The target was the CRESS-DNA virus Rep endonuclease domain of the replication-associated protein from Bean golden yellow mosaic virus.

Target sequence: RVQSKNYFLTYPRCTIPKEEALSQLQKIHTTTNKKFIKVCEERHDNGEPHLHALIQFEGKFICTNKRLFDLVSTTRSAHFHPNIQGAKSSSDVKEYIDKDGVTIEWGQF

Starting nanobody (VHH), numbered sequentially along the chain: QLQLVESGGGLVQAGGSMRLSCAASRNVVSYGMGWHRQAPGKQRELVAKIRLGSTYYADSVKGRFTISRDNTKNTVYLQMNSLKVEDTAVYYCAAFDFDEMSLYWGQGTQVTVSS

Every statement about binding rests on a prediction, with structures and outcomes alike computed rather than measured.

The first round changed the binder's Tyr56 to Thr in CDR2 and Leu103 to Met in CDR3. Tyr56 had rested against target Lys99 and hydrogen-bonded to the backbone of Asp100, while Leu103 lay against Asp92 and Glu95 in the same helical region. By the score, the variant was level with the starting design, which remained the incumbent. Thr56 kept the Lys99 contact but lost the hydrogen bond. Met103 preserved the leucine's contacts, including a backbone hydrogen bond to Asp92, and also reached target Tyr96, suggesting that another flexible, nonpolar side chain could serve here.

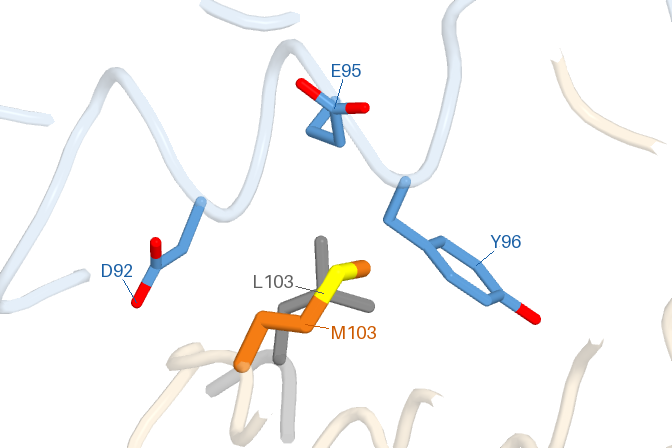
Leu103 to Met beside target Asp92, Glu95 and Tyr96, with the old side chain in gray, the new one in orange and target residues in blue. Throughout, dashed lines are the polar contacts of just the one model drawn; the discussion ignores those that don't recur across predictions.

Round two mutated Val29 to Ile, at a CDR1 position with no lasting contact with the target. The score was essentially unchanged, and the mutation was not kept. Isoleucine did not engage the target either, which probably explains why its extra carbon mattered so little.

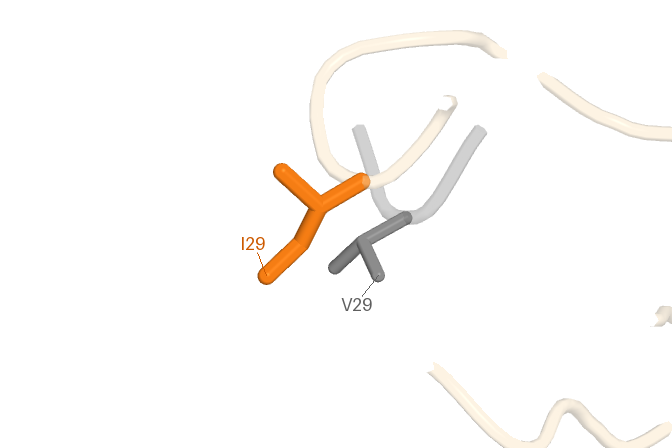
Val29 to Ile, with no target residue near enough to be drawn.

In round three, Leu52 to Arg in CDR2 accompanied Phe96 to Leu in CDR3. Leu52 had only grazed target Asp45, whereas Phe96 sat against the target's helical Asp92, Val93 and Tyr96. The pair was inferior by the score. The binder could not be placed on the target with confidence, so no new contacts could be read. Loss of the aromatic ring was a plausible cause, although the arginine may have contributed.

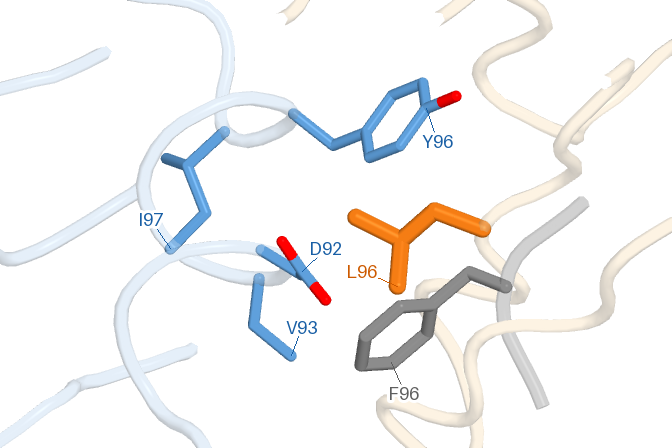
Phe96 to Leu, with target Asp92, Val93, Tyr96 and Ile97.

Round four made the single mutation Leu103 to Lys, replacing the side chain that lay along target Asp92 and Glu95. The score judged this variant inferior, and its binding geometry was uncertain. A positive charge might seem suited to acidic neighbours, but the leucine probably covered the nonpolar parts of those residues, a job for which a strongly hydrated group is poorly equipped.

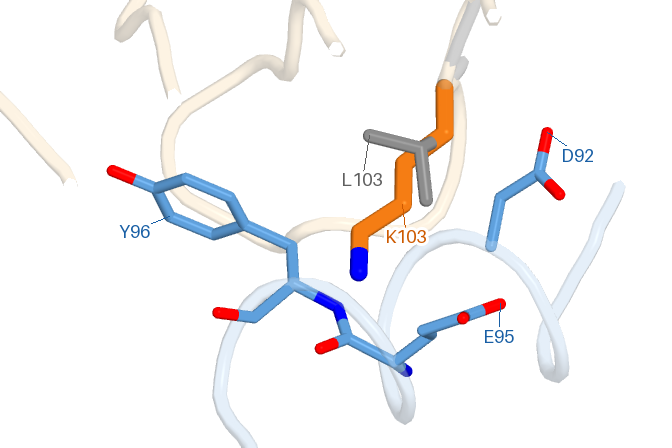
Leu103 to Lys, overlaid on the earlier design's pose, with target Asp92, Glu95 and Tyr96.

Phe96 to Trp and Leu103 to Asp were combined in round five. Both original residues leaned on target Asp92, with Phe96 also meeting Val93 and Tyr96, and Leu103 meeting Glu95. The result was inferior by the score, and no dependable model of the complex emerged. Aspartate may have been repelled by the target's carboxylates, or tryptophan may have been too large for the space.

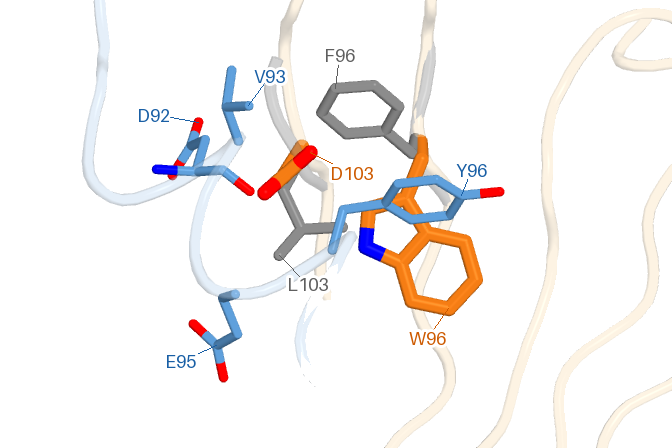
Phe96 to Trp and Leu103 to Asp, overlaid on the earlier pose, with target Asp92, Val93, Glu95 and Tyr96.

Round six changed Ser54 to Asp in CDR2 and Ser102 to Leu in CDR3. Ser54 had hydrogen-bonded to the backbone of target Arg43 and touched His44, while Ser102 merely brushed Asp92. This variant proved inferior to the incumbent by the score, with no reliable placement. Aspartate cannot donate a hydrogen bond as serine can and would bring negative charge near target Asp45, but its effect could not be separated from that of the leucine.

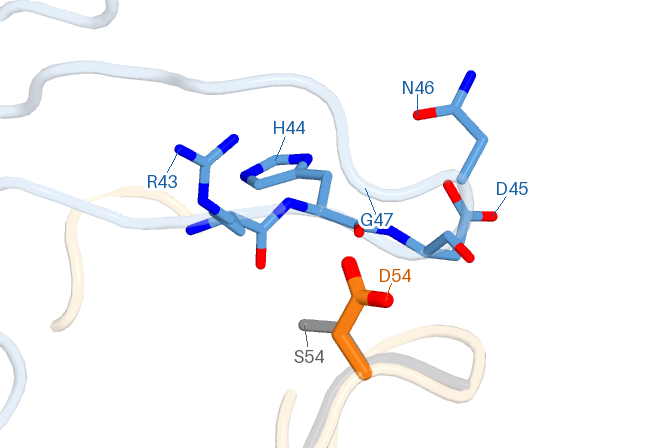
Ser54 to Asp, overlaid on the earlier pose, beside the target stretch from Arg43 through Gly47.

The seventh round tested Tyr56 to Asn alone, removing the side chain that met target Lys99 and the Asp100 backbone. Variant and incumbent were comparable by the score, so the incumbent stayed. Asn56 made only glancing contact with the target's Glu42, Arg43 and His44, which implied that the tyrosine's original contacts were dispensable.

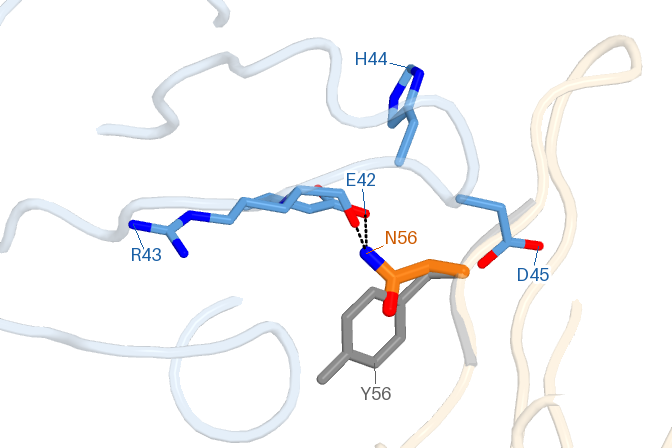
Tyr56 to Asn, with the old binder overlaid on the new pose, near target Glu42, Arg43, His44 and Asp45.

Round eight paired Gly32 to Ile in CDR1 with Leu103 to Ile. The glycine had been just within reach of target Tyr96, and the leucine lay against Asp92 and Glu95. By the score the combination was inferior, and the prediction did not settle on a bound arrangement. Isoleucine branches close to the backbone, so it may have crowded position 32 or fitted the helix less well at position 103.

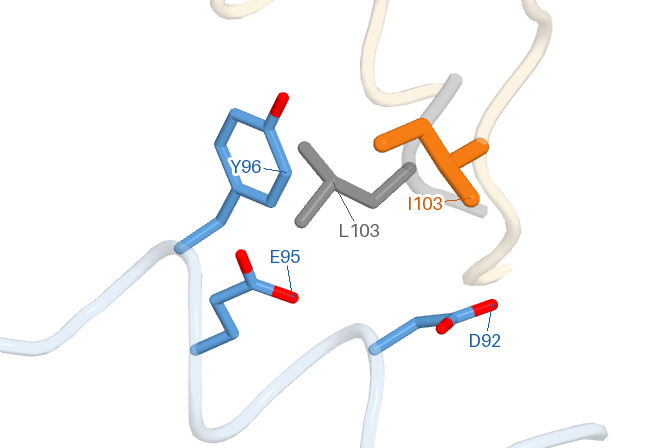
Leu103 to Ile, with target Asp92, Glu95 and Tyr96.

Round nine introduced Tyr56 to Lys and Phe96 to Tyr. The old residues had contacted the target at Lys99 and Asp100, and at Asp92, Val93 and Tyr96, respectively. The variant came out inferior by the score and lacked a trustworthy pose. Since position 56 had tolerated other side chains, the added hydroxyl at position 96, costly to bury without a partner, was the likelier cause.

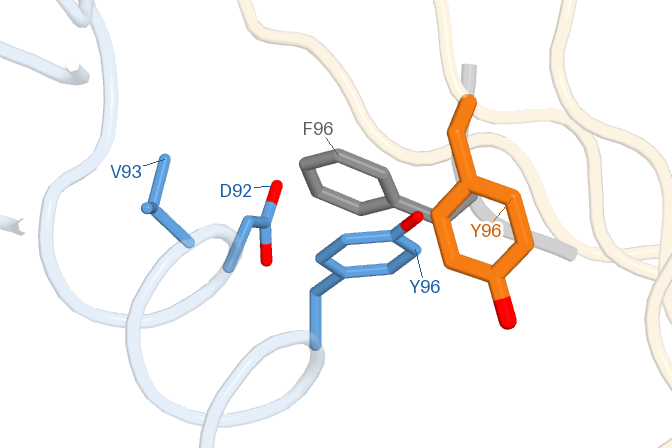
Phe96 to Tyr, with target Asp92, Val93 and Tyr96.

In round ten, Arg51 to Tyr in CDR2 was joined to Phe96 to Leu. Arg51 had made marginal contact with target His44 and Tyr96, while Phe96 pressed against the helix. The score placed the pair as inferior, and the modelled interface was too doubtful to interpret. The leucine shared with round three suggested a common cause, without clearing the new tyrosine.

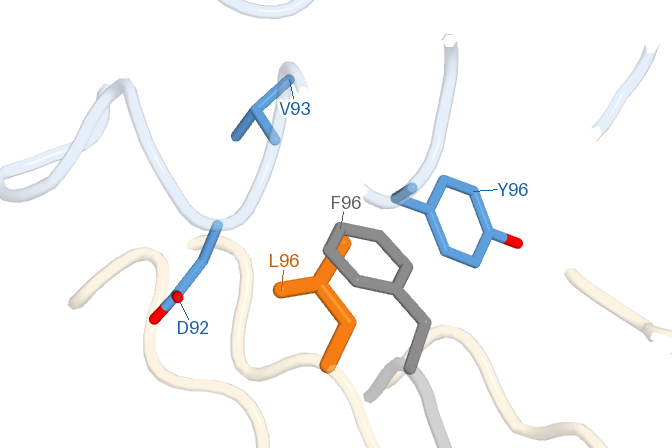
Phe96 to Leu beside the target's Asp92, Val93 and Tyr96.

Round eleven isolated Phe96 to Leu, exchanging only the ring that touched target Asp92, Val93 and Tyr96. On its own the mutation was inferior by the score, and it was enough to leave the binder's placement uncertain. Nonpolar character alone therefore seemed insufficient. Together with the tryptophan and tyrosine variants, this pointed to a site that suited the size and shape of an unsubstituted phenyl ring.

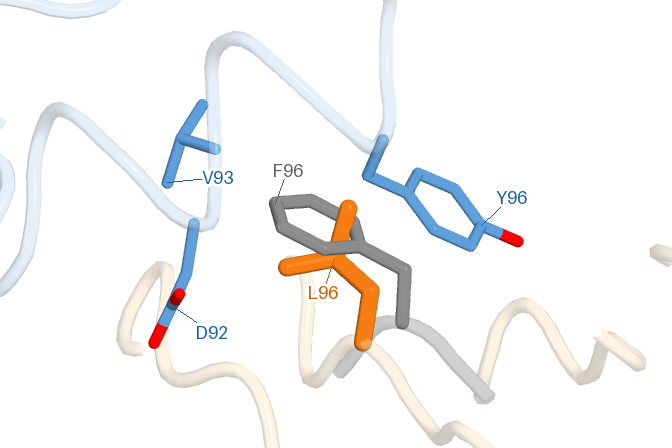
Phe96 to Leu, shown with target Asp92, Val93 and Tyr96.

Round twelve combined Phe96 to Leu, at that same helix contact, with Ser102 to Tyr, where the serine had scarcely reached target Asp92. This design was inferior by the score, leaving the starting sequence as the incumbent. No credible complex was predicted, so a ring added elsewhere in CDR3 apparently could not replace the one removed.

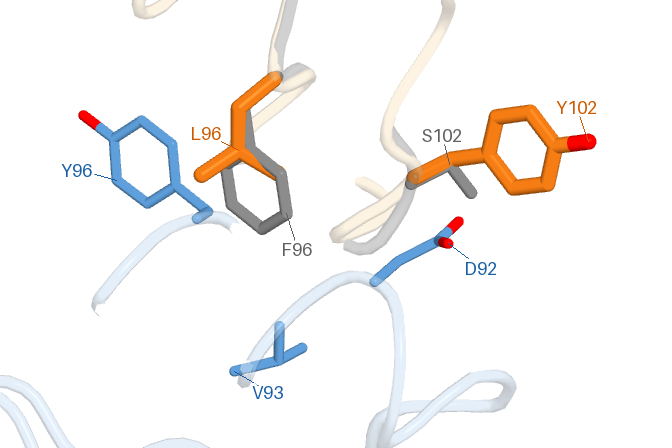
Phe96 to Leu and Ser102 to Tyr, overlaid on the earlier pose, with target Asp92, Val93 and Tyr96.

Round thirteen brought together Tyr56 to Lys and, in CDR3, Met101 to Leu. Tyr56 had contacted target Lys99 and Asp100, and Met101 occupied a largely nonpolar patch formed by target Phe8, Gln85, Ala87 and Val93. The variant was far superior by the score and became the incumbent, carrying both mutations forward.

Leu101 touched the same residues as the methionine, and Lys56 only skimmed target Arg43, Asp45 and Asp100, but the binder as a whole shifted. Its Lys49 left target Tyr96 and formed salt bridges with Glu42 and Asp100. In the framework, His36 came against target Lys99, while Arg44 lost its salt bridge to target Glu95. Leucine, being less flexible than methionine, may have filled the patch at a lower entropic cost, and the new charge pairs may have steadied the shifted pose. Neither mutation was tested alone, so the gain belonged to the pair.

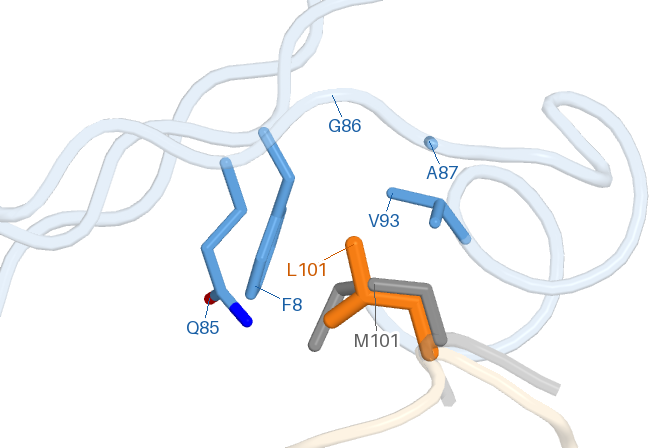
Met101 to Leu among target Phe8, Gln85, Gly86, Ala87 and Val93.

Round fourteen changed Gly32 to Ala, at a CDR1 position that made no consistent target contact in the new incumbent. The score rated it superior, and it was retained. The added methyl group rested on target Tyr96, which also gained a hydrogen bond from binder Lys49. Alanine probably filled a small gap, one that the isoleucine of round eight may have overfilled, although that variant had a different background and a second mutation.

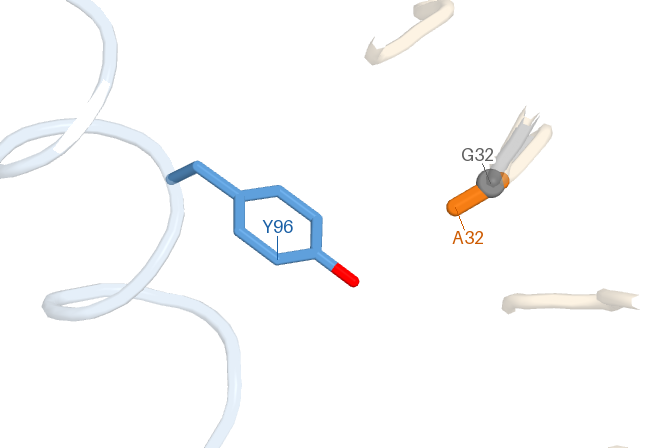
Gly32 to Ala beside target Tyr96.

In round fifteen the mutation was Phe98 to Ile in CDR3. The phenylalanine had lain against target Phe8 and Tyr96, with its backbone hydrogen-bonded to Gln85. Isoleucine was inferior by the score and was not kept. The backbone bond survived but the side-chain contacts disappeared, suggesting that a shorter, branched residue could not span the target's aromatic rings.

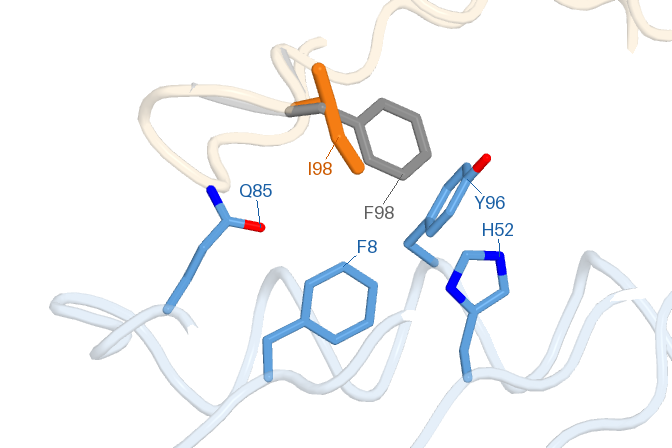
Phe98 to Ile, with target Phe8, His52, Gln85 and Tyr96.

Round sixteen applied Phe96 to Leu to the current incumbent, in which the ring contacted target Val93 and Tyr96. By the score, the variant was far inferior. It could not be positioned with any assurance, so the preference for phenylalanine appeared to have persisted through the shift in pose.

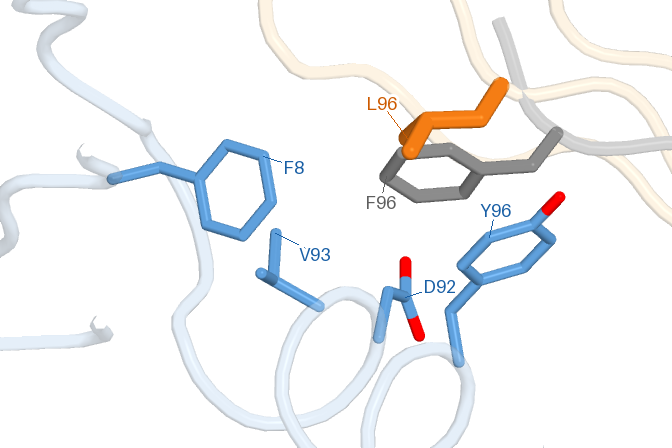
Phe96 to Leu, with target Phe8, Asp92, Val93 and Tyr96.

Round seventeen made two CDR3 mutations, Asp99 to His and Leu101 to Ala. Asp99 had lightly touched target Gln85, and Leu101 covered Phe8, Gln85, Ala87 and Val93. The pair was inferior by a wide margin in the score, and the incumbent stood. His99 remained as peripheral as the aspartate, while Ala101 reached only Phe8 and Ala87. Binder Phe96 gained a contact with target Phe8, evidently without making up the loss. An underfilled patch was the likelier explanation, though removing the charge at position 99 may also have mattered.

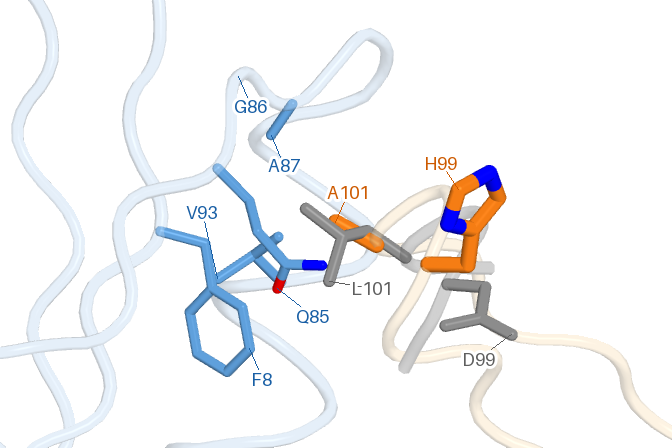
Leu101 to Ala and Asp99 to His, with target Phe8, Gln85, Gly86, Ala87 and Val93.

Round eighteen changed Thr55 to Ile and Lys56 to Tyr in CDR2. In the incumbent, Thr55 shared a backbone-to-backbone hydrogen bond with target Asp45, and Lys56 hydrogen-bonded to the backbone of Asp100. The variant was superior by the score and replaced the incumbent. Ile55 kept the Asp45 bond and added one from its backbone to target Asn46, while binder Lys49 lost its hydrogen bond to target Tyr96. The restored Tyr56 now lay against target Arg43 and His44, rather than its partners in the starting design. A closer fit to this target loop probably explained the gain, which could not be assigned to either mutation alone.

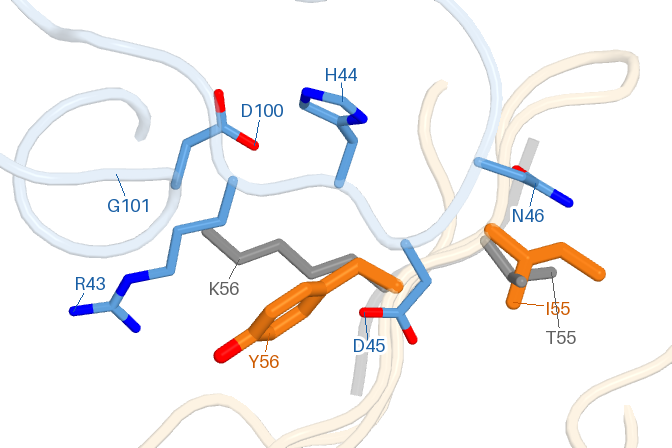
Lys56 to Tyr and Thr55 to Ile, with target Arg43, His44, Asp45, Asn46 and Asp100.

This design was the best of the series and far superior to the start by the score, with a confidently predicted interface. Its net mutations were Gly32 to Ala, Thr55 to Ile and Met101 to Leu.

Final sequence: QLQLVESGGGLVQAGGSMRLSCAASRNVVSYAMGWHRQAPGKQRELVAKIRLGSIYYADSVKGRFTISRDNTKNTVYLQMNSLKVEDTAVYYCAAFDFDELSLYWGQGTQVTVSS

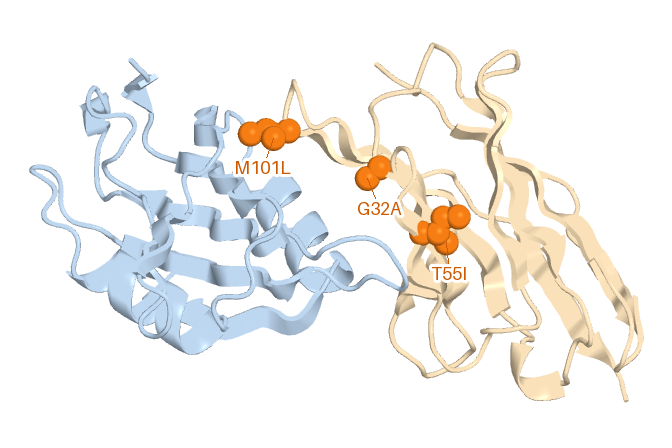
The whole final complex, with the target in pale blue, the binder in pale orange and the side chains that differ from the start as orange spheres.

Against this target, the predictions favored a CDR3 that covered the surface around target Phe8, Val93 and Tyr96 with well-fitted nonpolar side chains. On the binder this meant phenylalanine at 96 and 98, each supported by single mutations, and leucine at 101, supported only by paired ones. Position 103 suited leucine, and apparently methionine, against target Asp92 and Glu95, while a small alanine at 32 added contact with target Tyr96.

Around that core, the favored model paired binder Lys49 with target Glu42 and Asp100. It held the target loop from Arg43 through Asn46 with the backbones of binder Ile55 and Tyr57, the ring of Tyr56 and a salt bridge from Lys62, although position 56 accepted several side chains. Framework His36 and Trp105 met the target helix at Lys99, with Trp105 also bonding to Glu95. The predictions argued most clearly against aliphatic replacements for Phe96 or Phe98 and against lysine at 103. Less certainly, because the mutations came in pairs, they disfavored a larger or more polar ring at 96, aspartate at 54 or 103, isoleucine at 32 or 103, and a side chain as short as alanine at 101.